# Design review: a nanobody against a Pseudoalteromonas DUF1488 protein

The target is a DUF1488 domain-containing protein from Pseudoalteromonas.

Target sequence: MNQSIIFVDRVEYDESTKRISFFAQVSGQLIRCFYLTNKSEKDAISDFESKKFDYEDIAESAIEDELYNDEGLIEVEELL

Starting nanobody, numbered sequentially along the chain: EVQLVESGGGLVQAGGSLRLSCAASGFTVSSNLMGWYRQAPGKQRVVVASITRRGSEYYSNSVKGRFTISRDNAKNTVYLQMNSLKPEDTAVYYCAKLGFRPVGGDPDDLAYWGQGTQVTVSS

The predicted pose of the binder on its target:
């Protein structure tokens, strides 16, 4: 199944949940893709940016398989 | 039916090398995020290496510089070359097709593992 998937230029870190999130627009729905990390905010964002294309590729595969929930959330594995 | 069959484990002296193989069927390894996990006695299963669809390689700090993940798309097989082995590398090693889940889903429903292959590194 092919869908129009557009990753937006937005990354968020939530200290209380230890989540780093990035976002895709899929047929008018915003999908939040996240992973858990023990890194500090600065290190987590820097690490994500260095691996951004790989994270987006992983998320794209999951979105093509419709693995997001009704609230548009997917958890992915942190890349070491 | 997805199947992953690990092989190549064994007993080796510290400083030695082993090459693990993971023959996959039921899916294409080059189209998936693939990884190697290990579980030492009494420990949790942890990731040691992964390779993305694009071919990017990622390693835990404990194995970086010593282990190399690779794949042979023609044989639908993933490898883990393990060099400079240490006794703390002793574990059962599992090949995995790594999964994704909606929040609140069962993570084991999205991941497939093989039966594992034992690696024992003597001092």
């Amino acid at each position: 199944m092919n869908q129009s998937i557009i990753f937006v230029d937005r990354v968020e870190y939530d200290e209380s949940t230890k989540r780093i999130s990035f976002f895709a627009q899929v047929s008018g729905q915003l999908i939040r893709c996240f992973y858990l990390t023990n890194k500090s905010e600065k290190d987590a964002i820097s690490d994500f940016e260095s691996k951004k294309f790989d994270y987006e590729d992983i998320a794209e595969s999951a979105i093509e398989d419709e693995l997001y929930n009704d609230e548009g959330l997917i958890e992915v594995e942190e890349l070491l | 039916e997805v199947q992953l069959v690990e092989s190549g484990g064994g007993l080796v002296q510290a400083g030695g090398s082993l090459r693990l193989s993971c023959a996959a069927s039921g899916f294409t390894v080059s189209s998936n995020l693939m990884g190697w996990y290990r579980q030492a006695p009494g420990k949790q299963r942890v990731v040691v290496a992964s390779i993305t669809r694009r071919g990017s390689e990622y390693y835990s700090n404990s194995v970086k510089g010593r282990f190399t993940i690779s794949r042979d798309n023609a044989k639908n097989t993933v490898y883990l070359q393990m060099n400079s082995l240490k006794p703390e590398d002793t574990a059962v090693y599992y090949c995995a097709k790594l999964g994704f889940r909606p929040v609140g889903g069962d993570p084991d429903d999205l991941a497939y593992w093989g039966q594992g292959t034992q690696v024992t590194v003597s001092s």

All structures and outcomes here are computed predictions, not measurements, and real binding may differ.

Step 1. Thr52Arg/Tyr59Phe is predicted to destabilize the complex severely. In CDR2, Thr52 rests against target Asp54, while Tyr59 only grazes target Leu80. The variant cannot be placed reliably on the target. Arginine would complement the aspartate's charge but may be too long for the space, although the two substitutions are not separated. The starting nanobody remains the working design.

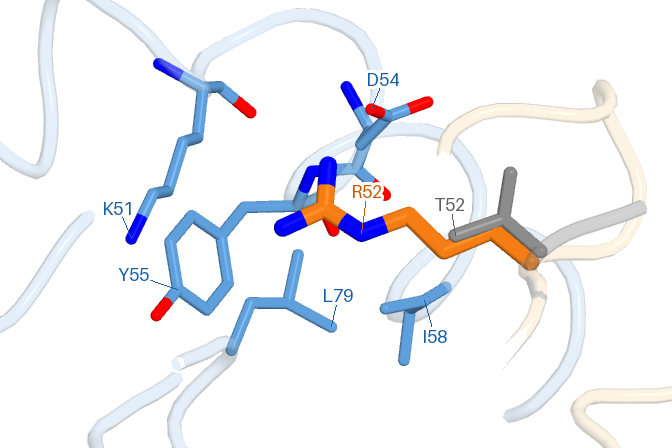
Thr52Arg laid onto the earlier pose near target Lys51, Asp54, Ile58 and Leu79, with the old side chain gray, the new one orange and target residues blue. Throughout, dashed lines are the polar contacts of just the one model drawn; the description keeps to bonds found in a majority of the models.

Step 2. With Tyr58Asn/Arg101Gly, predicted affinity falls sharply. Tyr58 in CDR2 lies against target Lys51, Leu79 and Leu80 and hydrogen-bonds to target Asp54. Arg101 in CDR3 holds target Glu75 through a salt bridge and a backbone hydrogen bond. No dependable binding mode emerges, plausibly because removing the ring and the charge weakens both loops at once.

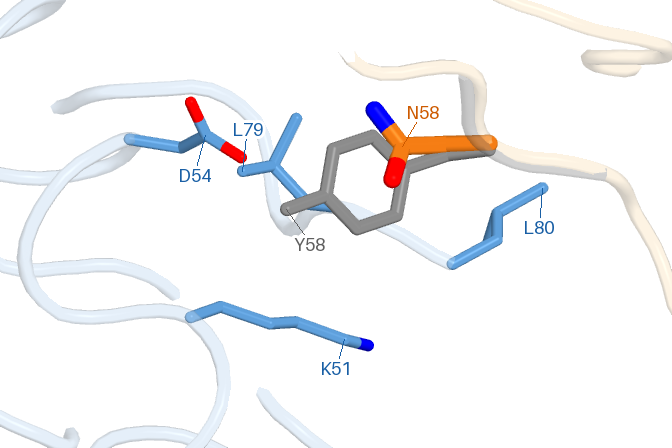
Tyr58Asn overlaid on the earlier pose, with target Lys51, Asp54, Leu79 and Leu80.

Step 3. Arg54Ser/Tyr59Arg ranks worse than the working design. Arg54 in CDR2 forms a salt bridge with target Asp54 and leans on target Asp57. Serine gives up that charge pairing, while arginine at 59 adds a charge near the nonpolar target Leu80. Either could matter, and the variant's placement is too uncertain to tell.

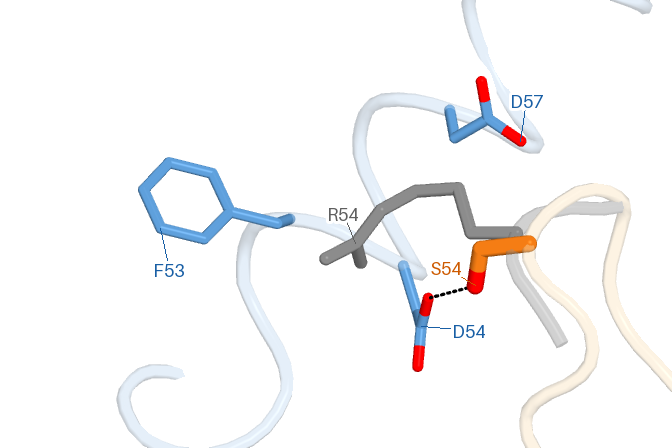
Arg54Ser beside target Phe53, Asp54 and Asp57.

Step 4. Ser56Thr/Asp106Pro leaves predicted affinity about the same. Threonine in CDR2 keeps serine's hydrogen bond to target Asp54 and, with an extra methyl group, adds packing against it. Position 106 in CDR3 has no lasting target contact before or after. The pair is tolerated but not carried forward.

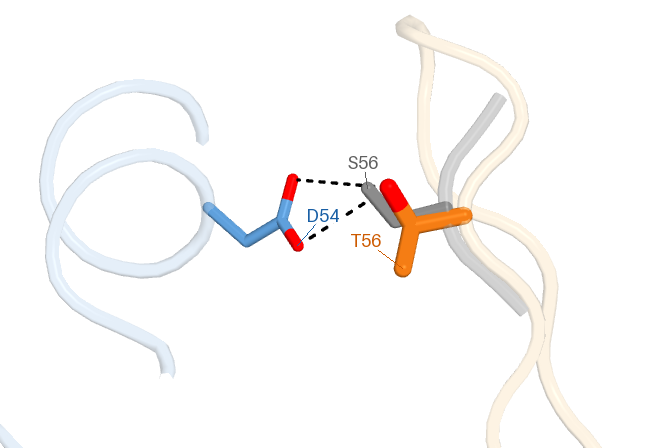
Ser56Thr next to target Asp54.

Step 5. Arg54Tyr/Tyr59Ile is predicted to impair binding greatly. Tyrosine cannot reproduce the salt bridge from Arg54 to target Asp54, and the variant finds no convincing orientation. A bulky neutral ring may suit this acidic patch poorly, though branched isoleucine could also disturb the binder around position 59.

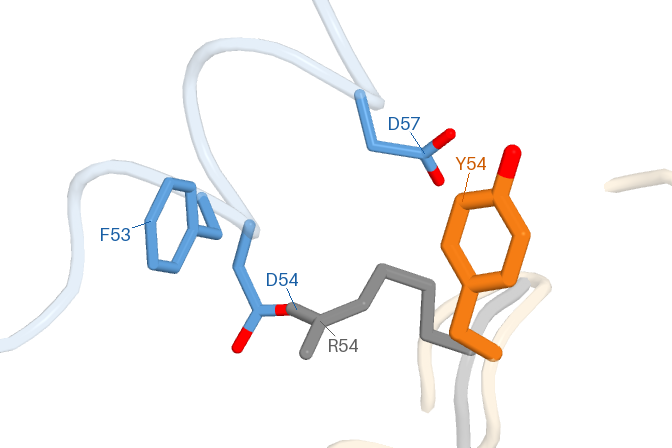
Arg54Tyr superposed on the earlier pose, with target Phe53, Asp54 and Asp57.

Step 6. With Ser56Tyr/Gly99Arg, the modelled interface deteriorates. Ser56 originally hydrogen-bonds to target Asp54, and Gly99 in CDR3 brushes target Glu77. The variant's contacts cannot be read with confidence. Tyrosine carries its hydroxyl much farther out than serine or threonine and may overshoot the aspartate, but this step alone cannot exclude an effect of the arginine.

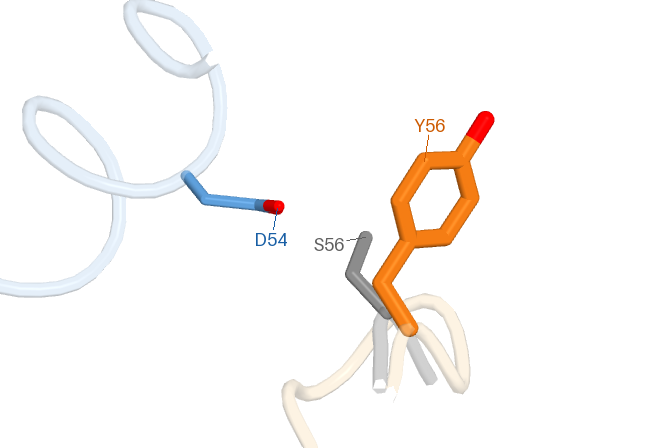
Ser56Tyr next to target Asp54.

Step 7. Thr52Ile/Gly99Arg ranks level with the working design and is not kept. Ile52 maintains contact with target Asp54 and reaches target Ile58, which binder Leu33 stops touching, so one hydrophobic contact seems to replace another. Arg99 finds no steady partner despite the nearby target Glu77. Its tolerance here makes Tyr56 the likelier problem in step 6.

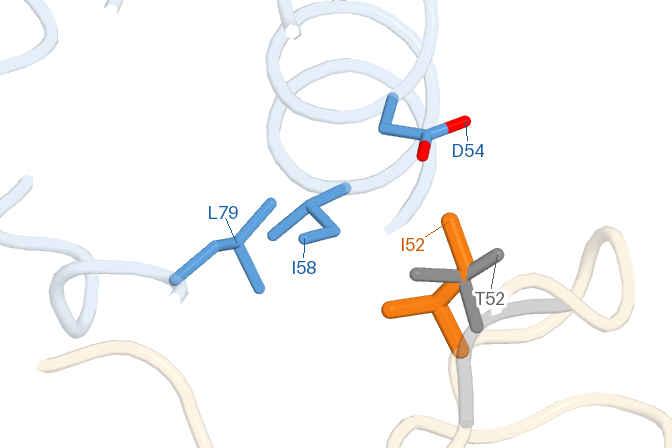
Thr52Ile among target Asp54, Ile58 and Leu79.

Step 8. Asn32Phe/Gly105Ala makes no appreciable difference to predicted binding. Neither position, in CDR1 and CDR3 respectively, engages the target steadily in either form. Elsewhere, Leu33 gains contact with target Leu79 and Gly99 forms a backbone hydrogen bond with target Glu77, while Phe100 draws away from target Ile58 and Val76. These shifts may cancel, and the working design stands.

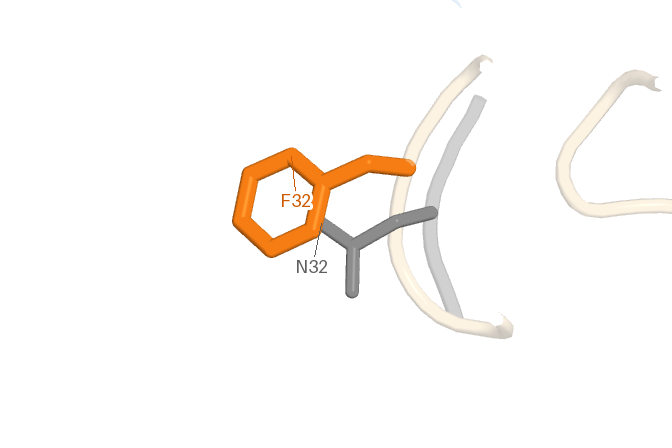
Asn32Phe, with no target residue near enough to be drawn.

Step 9. Thr52Asn/Arg54Gly ranks far worse. Both original side chains engage target Asp54, one by packing and the other by charge, and without them the nanobody has no well-defined position. Asparagine lacks the branched, partly nonpolar shape of threonine, while glycine removes the salt bridge and may loosen CDR2. Their shares in the loss are unknown.

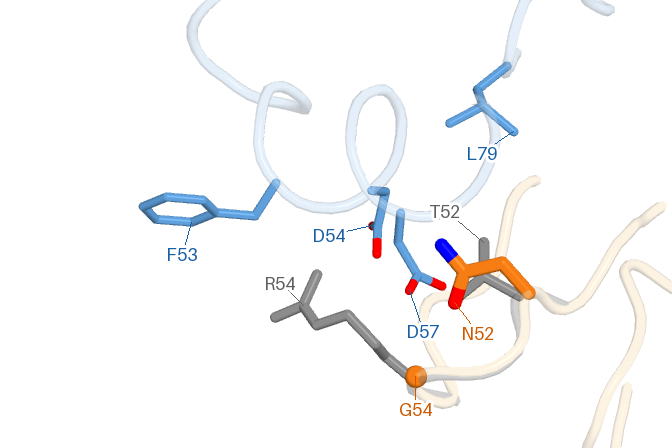
Thr52Asn/Arg54Gly laid onto the earlier pose, with target Phe53, Asp54, Asp57 and Leu79.

Step 10. With Tyr59Leu/Val103Phe, predicted affinity holds steady. Leu59 skims target Leu80 as tyrosine does. In CDR3, Val103 nestles against target Phe34 and Leu73, whereas the larger phenylalanine merely brushes target Asn69. Binder Arg53 gains contact with target Ser61, but the contacts do not clearly explain why the lost packing costs so little. The pair is not adopted.

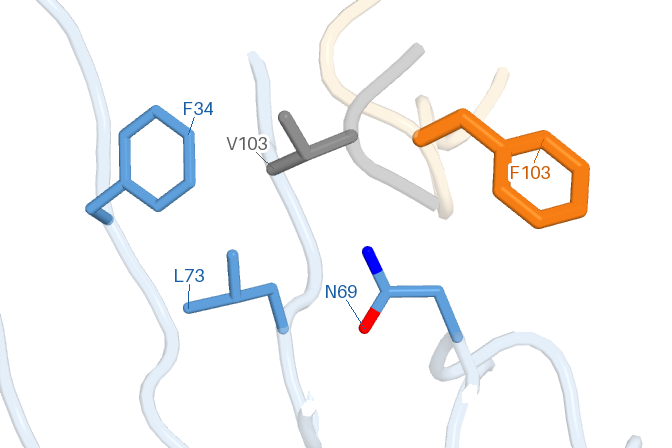
Val103Phe near target Phe34, Asn69 and Leu73.

Step 11. Arg54Asn/Pro102Val ranks about the same, leaving the working design unchanged. Asn54 loses the salt bridge and makes only glancing contact with target Phe53, Asp54 and Asp57. Val102 in CDR3 keeps proline's contacts with target Leu67 and Asn69 and adds target Tyr68, which may compensate. Arg54 is therefore replaceable in this setting, so lost charge alone may not explain steps 3, 5 and 9.

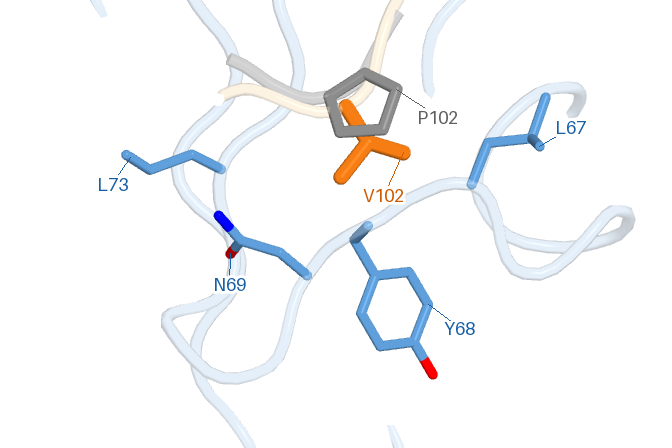
Pro102Val with target Leu67, Tyr68, Asn69 and Leu73.

Step 12. Ser56His/Phe100Tyr is predicted to stabilize the complex and becomes the working design. His56 preserves the hydrogen bond to target Asp54 and adds packing against it. Tyr100 retains phenylalanine's hydrophobic seat among target Ile58, Ala62, Leu67 and Val76, now also touching target Ser61 and hydrogen-bonding to target Asp65. Binder Gly99 gains a backbone hydrogen bond with target Glu77. Tyrosine seems well matched to a nonpolar site with an acidic rim, although the gain belongs to the pair.

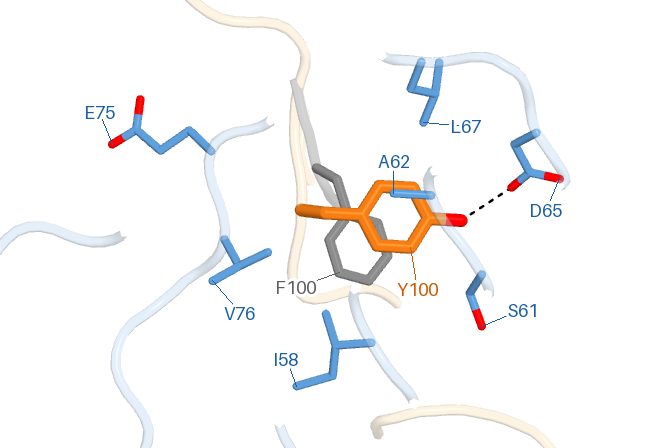
Phe100Tyr among target Ile58, Ser61, Ala62, Asp65, Leu67 and Val76.

Step 13. With Thr52Asn/Val103Ile, the modelled interface deteriorates badly. In the working design, Thr52 both contacts and hydrogen-bonds to target Asp54, and Val103 fits against target Phe34, Leu73 and Ile74. The variant gives no trustworthy arrangement. Isoleucine could crowd its site, but asparagine is the stronger suspect, since it also accompanies the large loss in step 9 and position 103 accepts phenylalanine in step 10.

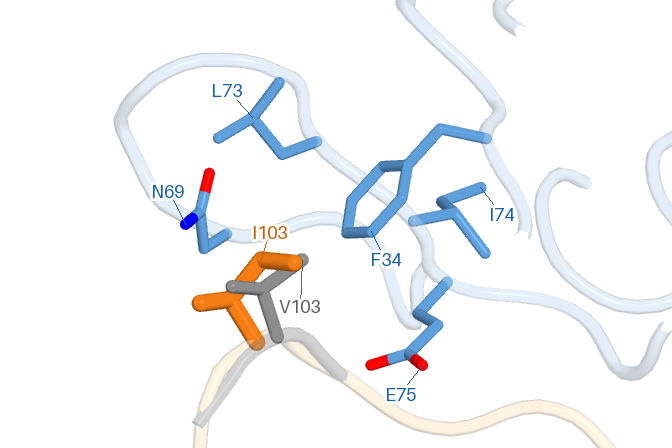
Val103Ile near target Phe34, Leu73, Ile74 and Glu75.

Step 14. Arg53Leu/Leu110Tyr leaves predicted binding essentially unchanged and is set aside. Arg53 in CDR2 now only skirts target Asp57, Glu60 and Ser61, so there may be little charge pairing to lose. Leucine settles against target Asp57 and Ile58, while position 110 in CDR3 stays out of steady contact. Thr52 picks up target Leu79 and Tyr100 loses target Ser61, with no net benefit.

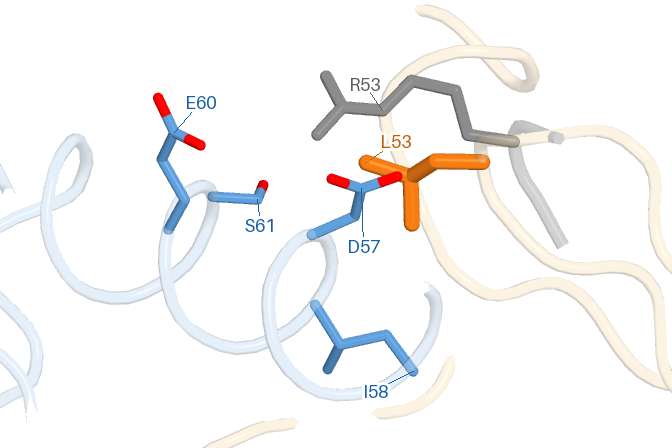
Arg53Leu beside target Asp57, Ile58, Glu60 and Ser61.

Step 15. With Arg53Lys/Leu98Ala, predicted affinity rises, and both substitutions enter the working design. Lys53 sits more firmly against target Asp57 than arginine does. Ala98 in CDR3, like leucine, hardly reaches target Glu77, but its neighbor Lys97 gains a salt bridge with target Asp65. The smaller side chain may let the base of the loop settle differently, though neither substitution is tested alone.

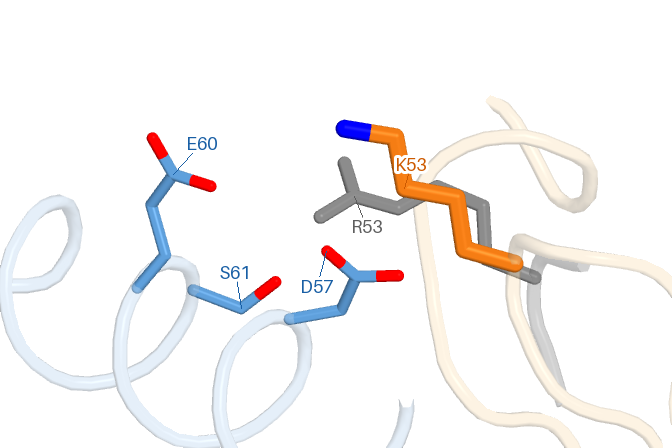
Arg53Lys beside target Asp57, Glu60 and Ser61.

Step 16. Lys53Arg/Tyr100Phe is predicted to impair binding. Position 53 contacts target Asp57 with either side chain. Phe100, however, cannot hydrogen-bond to target Asp65 and keeps only target Ala62 and Leu67 as packing partners. A new hydrogen bond from Asn32 to target Ser61 and a contact from Leu33 to target Leu79 do not make up the difference. The missing hydroxyl is the more likely cause.

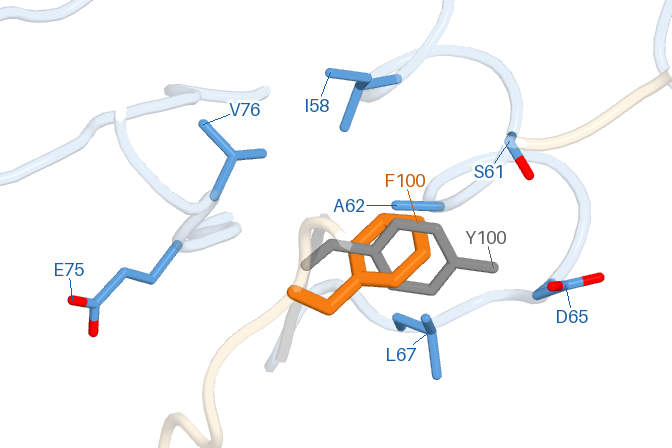
Tyr100Phe among target Ile58, Ser61, Ala62, Asp65, Leu67 and Val76.

Step 17. Tyr58Asp/Gly99Tyr is predicted to destabilize the complex strongly. Aspartate removes the ring that covers target Lys51, Leu79 and Leu80, and puts a like charge beside target Asp54. Tyrosine adds bulk where Gly99 pairs with the backbone of target Glu77. Repulsion and crowding are both plausible, but there is no reliable model of the complex to distinguish them.

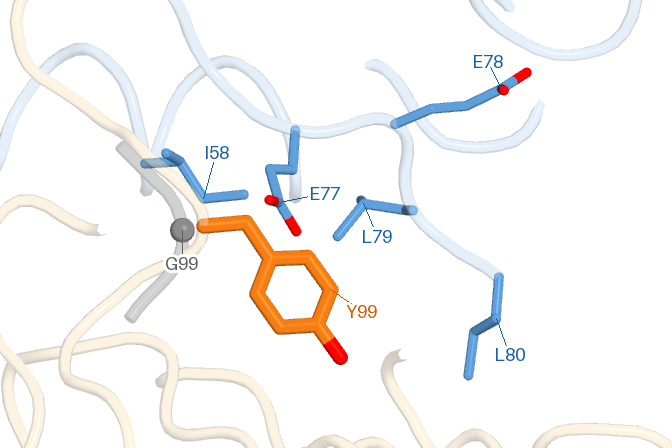
Gly99Tyr near target Ile58, Glu77, Glu78, Leu79 and Leu80.

Step 18. Ala98Leu/Tyr100Phe ranks worse, and the working design is retained. Phe100 keeps the hydrophobic contacts but loses target Ser61 and the hydrogen bond to target Asp65. Leu98 presses on target Glu77, while Gly99's backbone bond to that residue disappears, as do Lys97's salt bridge and Lys53's contact with target Asp57. Added packing by binder Leu33 and Pro102 does not compensate. Together with step 16, this suggests that polar contact with target Asp65 matters.

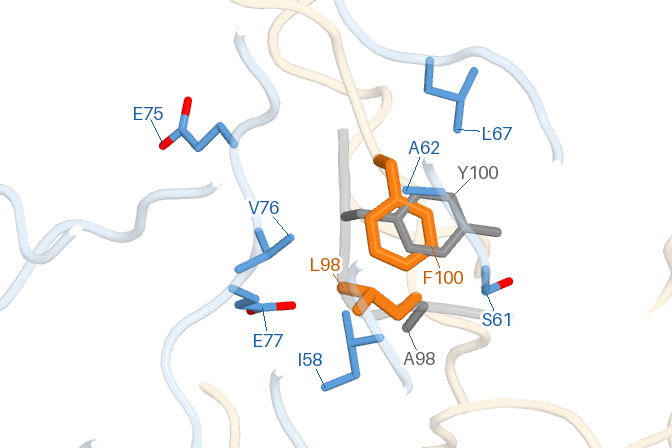
Ala98Leu/Tyr100Phe with target Ile58, Ser61, Ala62, Leu67, Val76 and Glu77.

The best design overall comes from step 15 and carries Arg53Lys/Ser56His/Leu98Ala/Phe100Tyr. It ranks far better than the starting nanobody, and its interface is predicted with moderate confidence.

Final sequence: EVQLVESGGGLVQAGGSLRLSCAASGFTVSSNLMGWYRQAPGKQRVVVASITKRGHEYYSNSVKGRFTISRDNAKNTVYLQMNSLKPEDTAVYYCAKAGYRPVGGDPDDLAYWGQGTQVTVSS

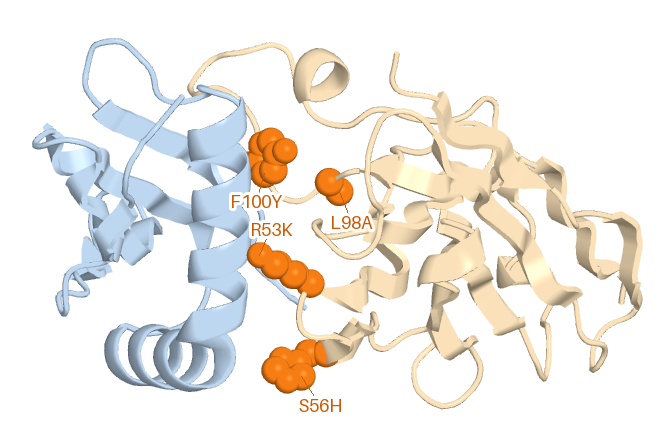
The whole final complex, with the target pale blue, the binder pale orange and side chains that differ from the start as orange spheres.

The predictions favor a binder that meets this target's acidic residues with hydrogen-bond donors and positive charges while covering the nonpolar surface between them. In CDR2, Thr52, His56 and Tyr58 hydrogen-bond to Asp54 on the target's helix, and Lys53 and Arg54 engage target Asp57. The Tyr58 ring also covers target Leu79 and Leu80, with framework Val47 sharing the latter.

In CDR3, the predictions favor tyrosine at 100, filling the hydrophobic site around target Ile58, Leu67 and Val76 and joining Lys97 in holding target Asp65. Small residues at 98 and 99 accompany backbone pairing with target Glu77. Arg101 pairs with the target's strand at Glu75 and forms salt bridges to both glutamates, while nonpolar Val103 covers target Phe34 and Leu73.

The predictions argue against arginine or asparagine at binder position 52, tyrosine at 56, small polar replacements for Tyr58 and removal of the Tyr100 hydroxyl. They also call for caution in replacing Arg54. Substitutions at the noncontacting positions 32, 105, 106 and 110 show no benefit. Each of these preferences is inferred from paired substitutions.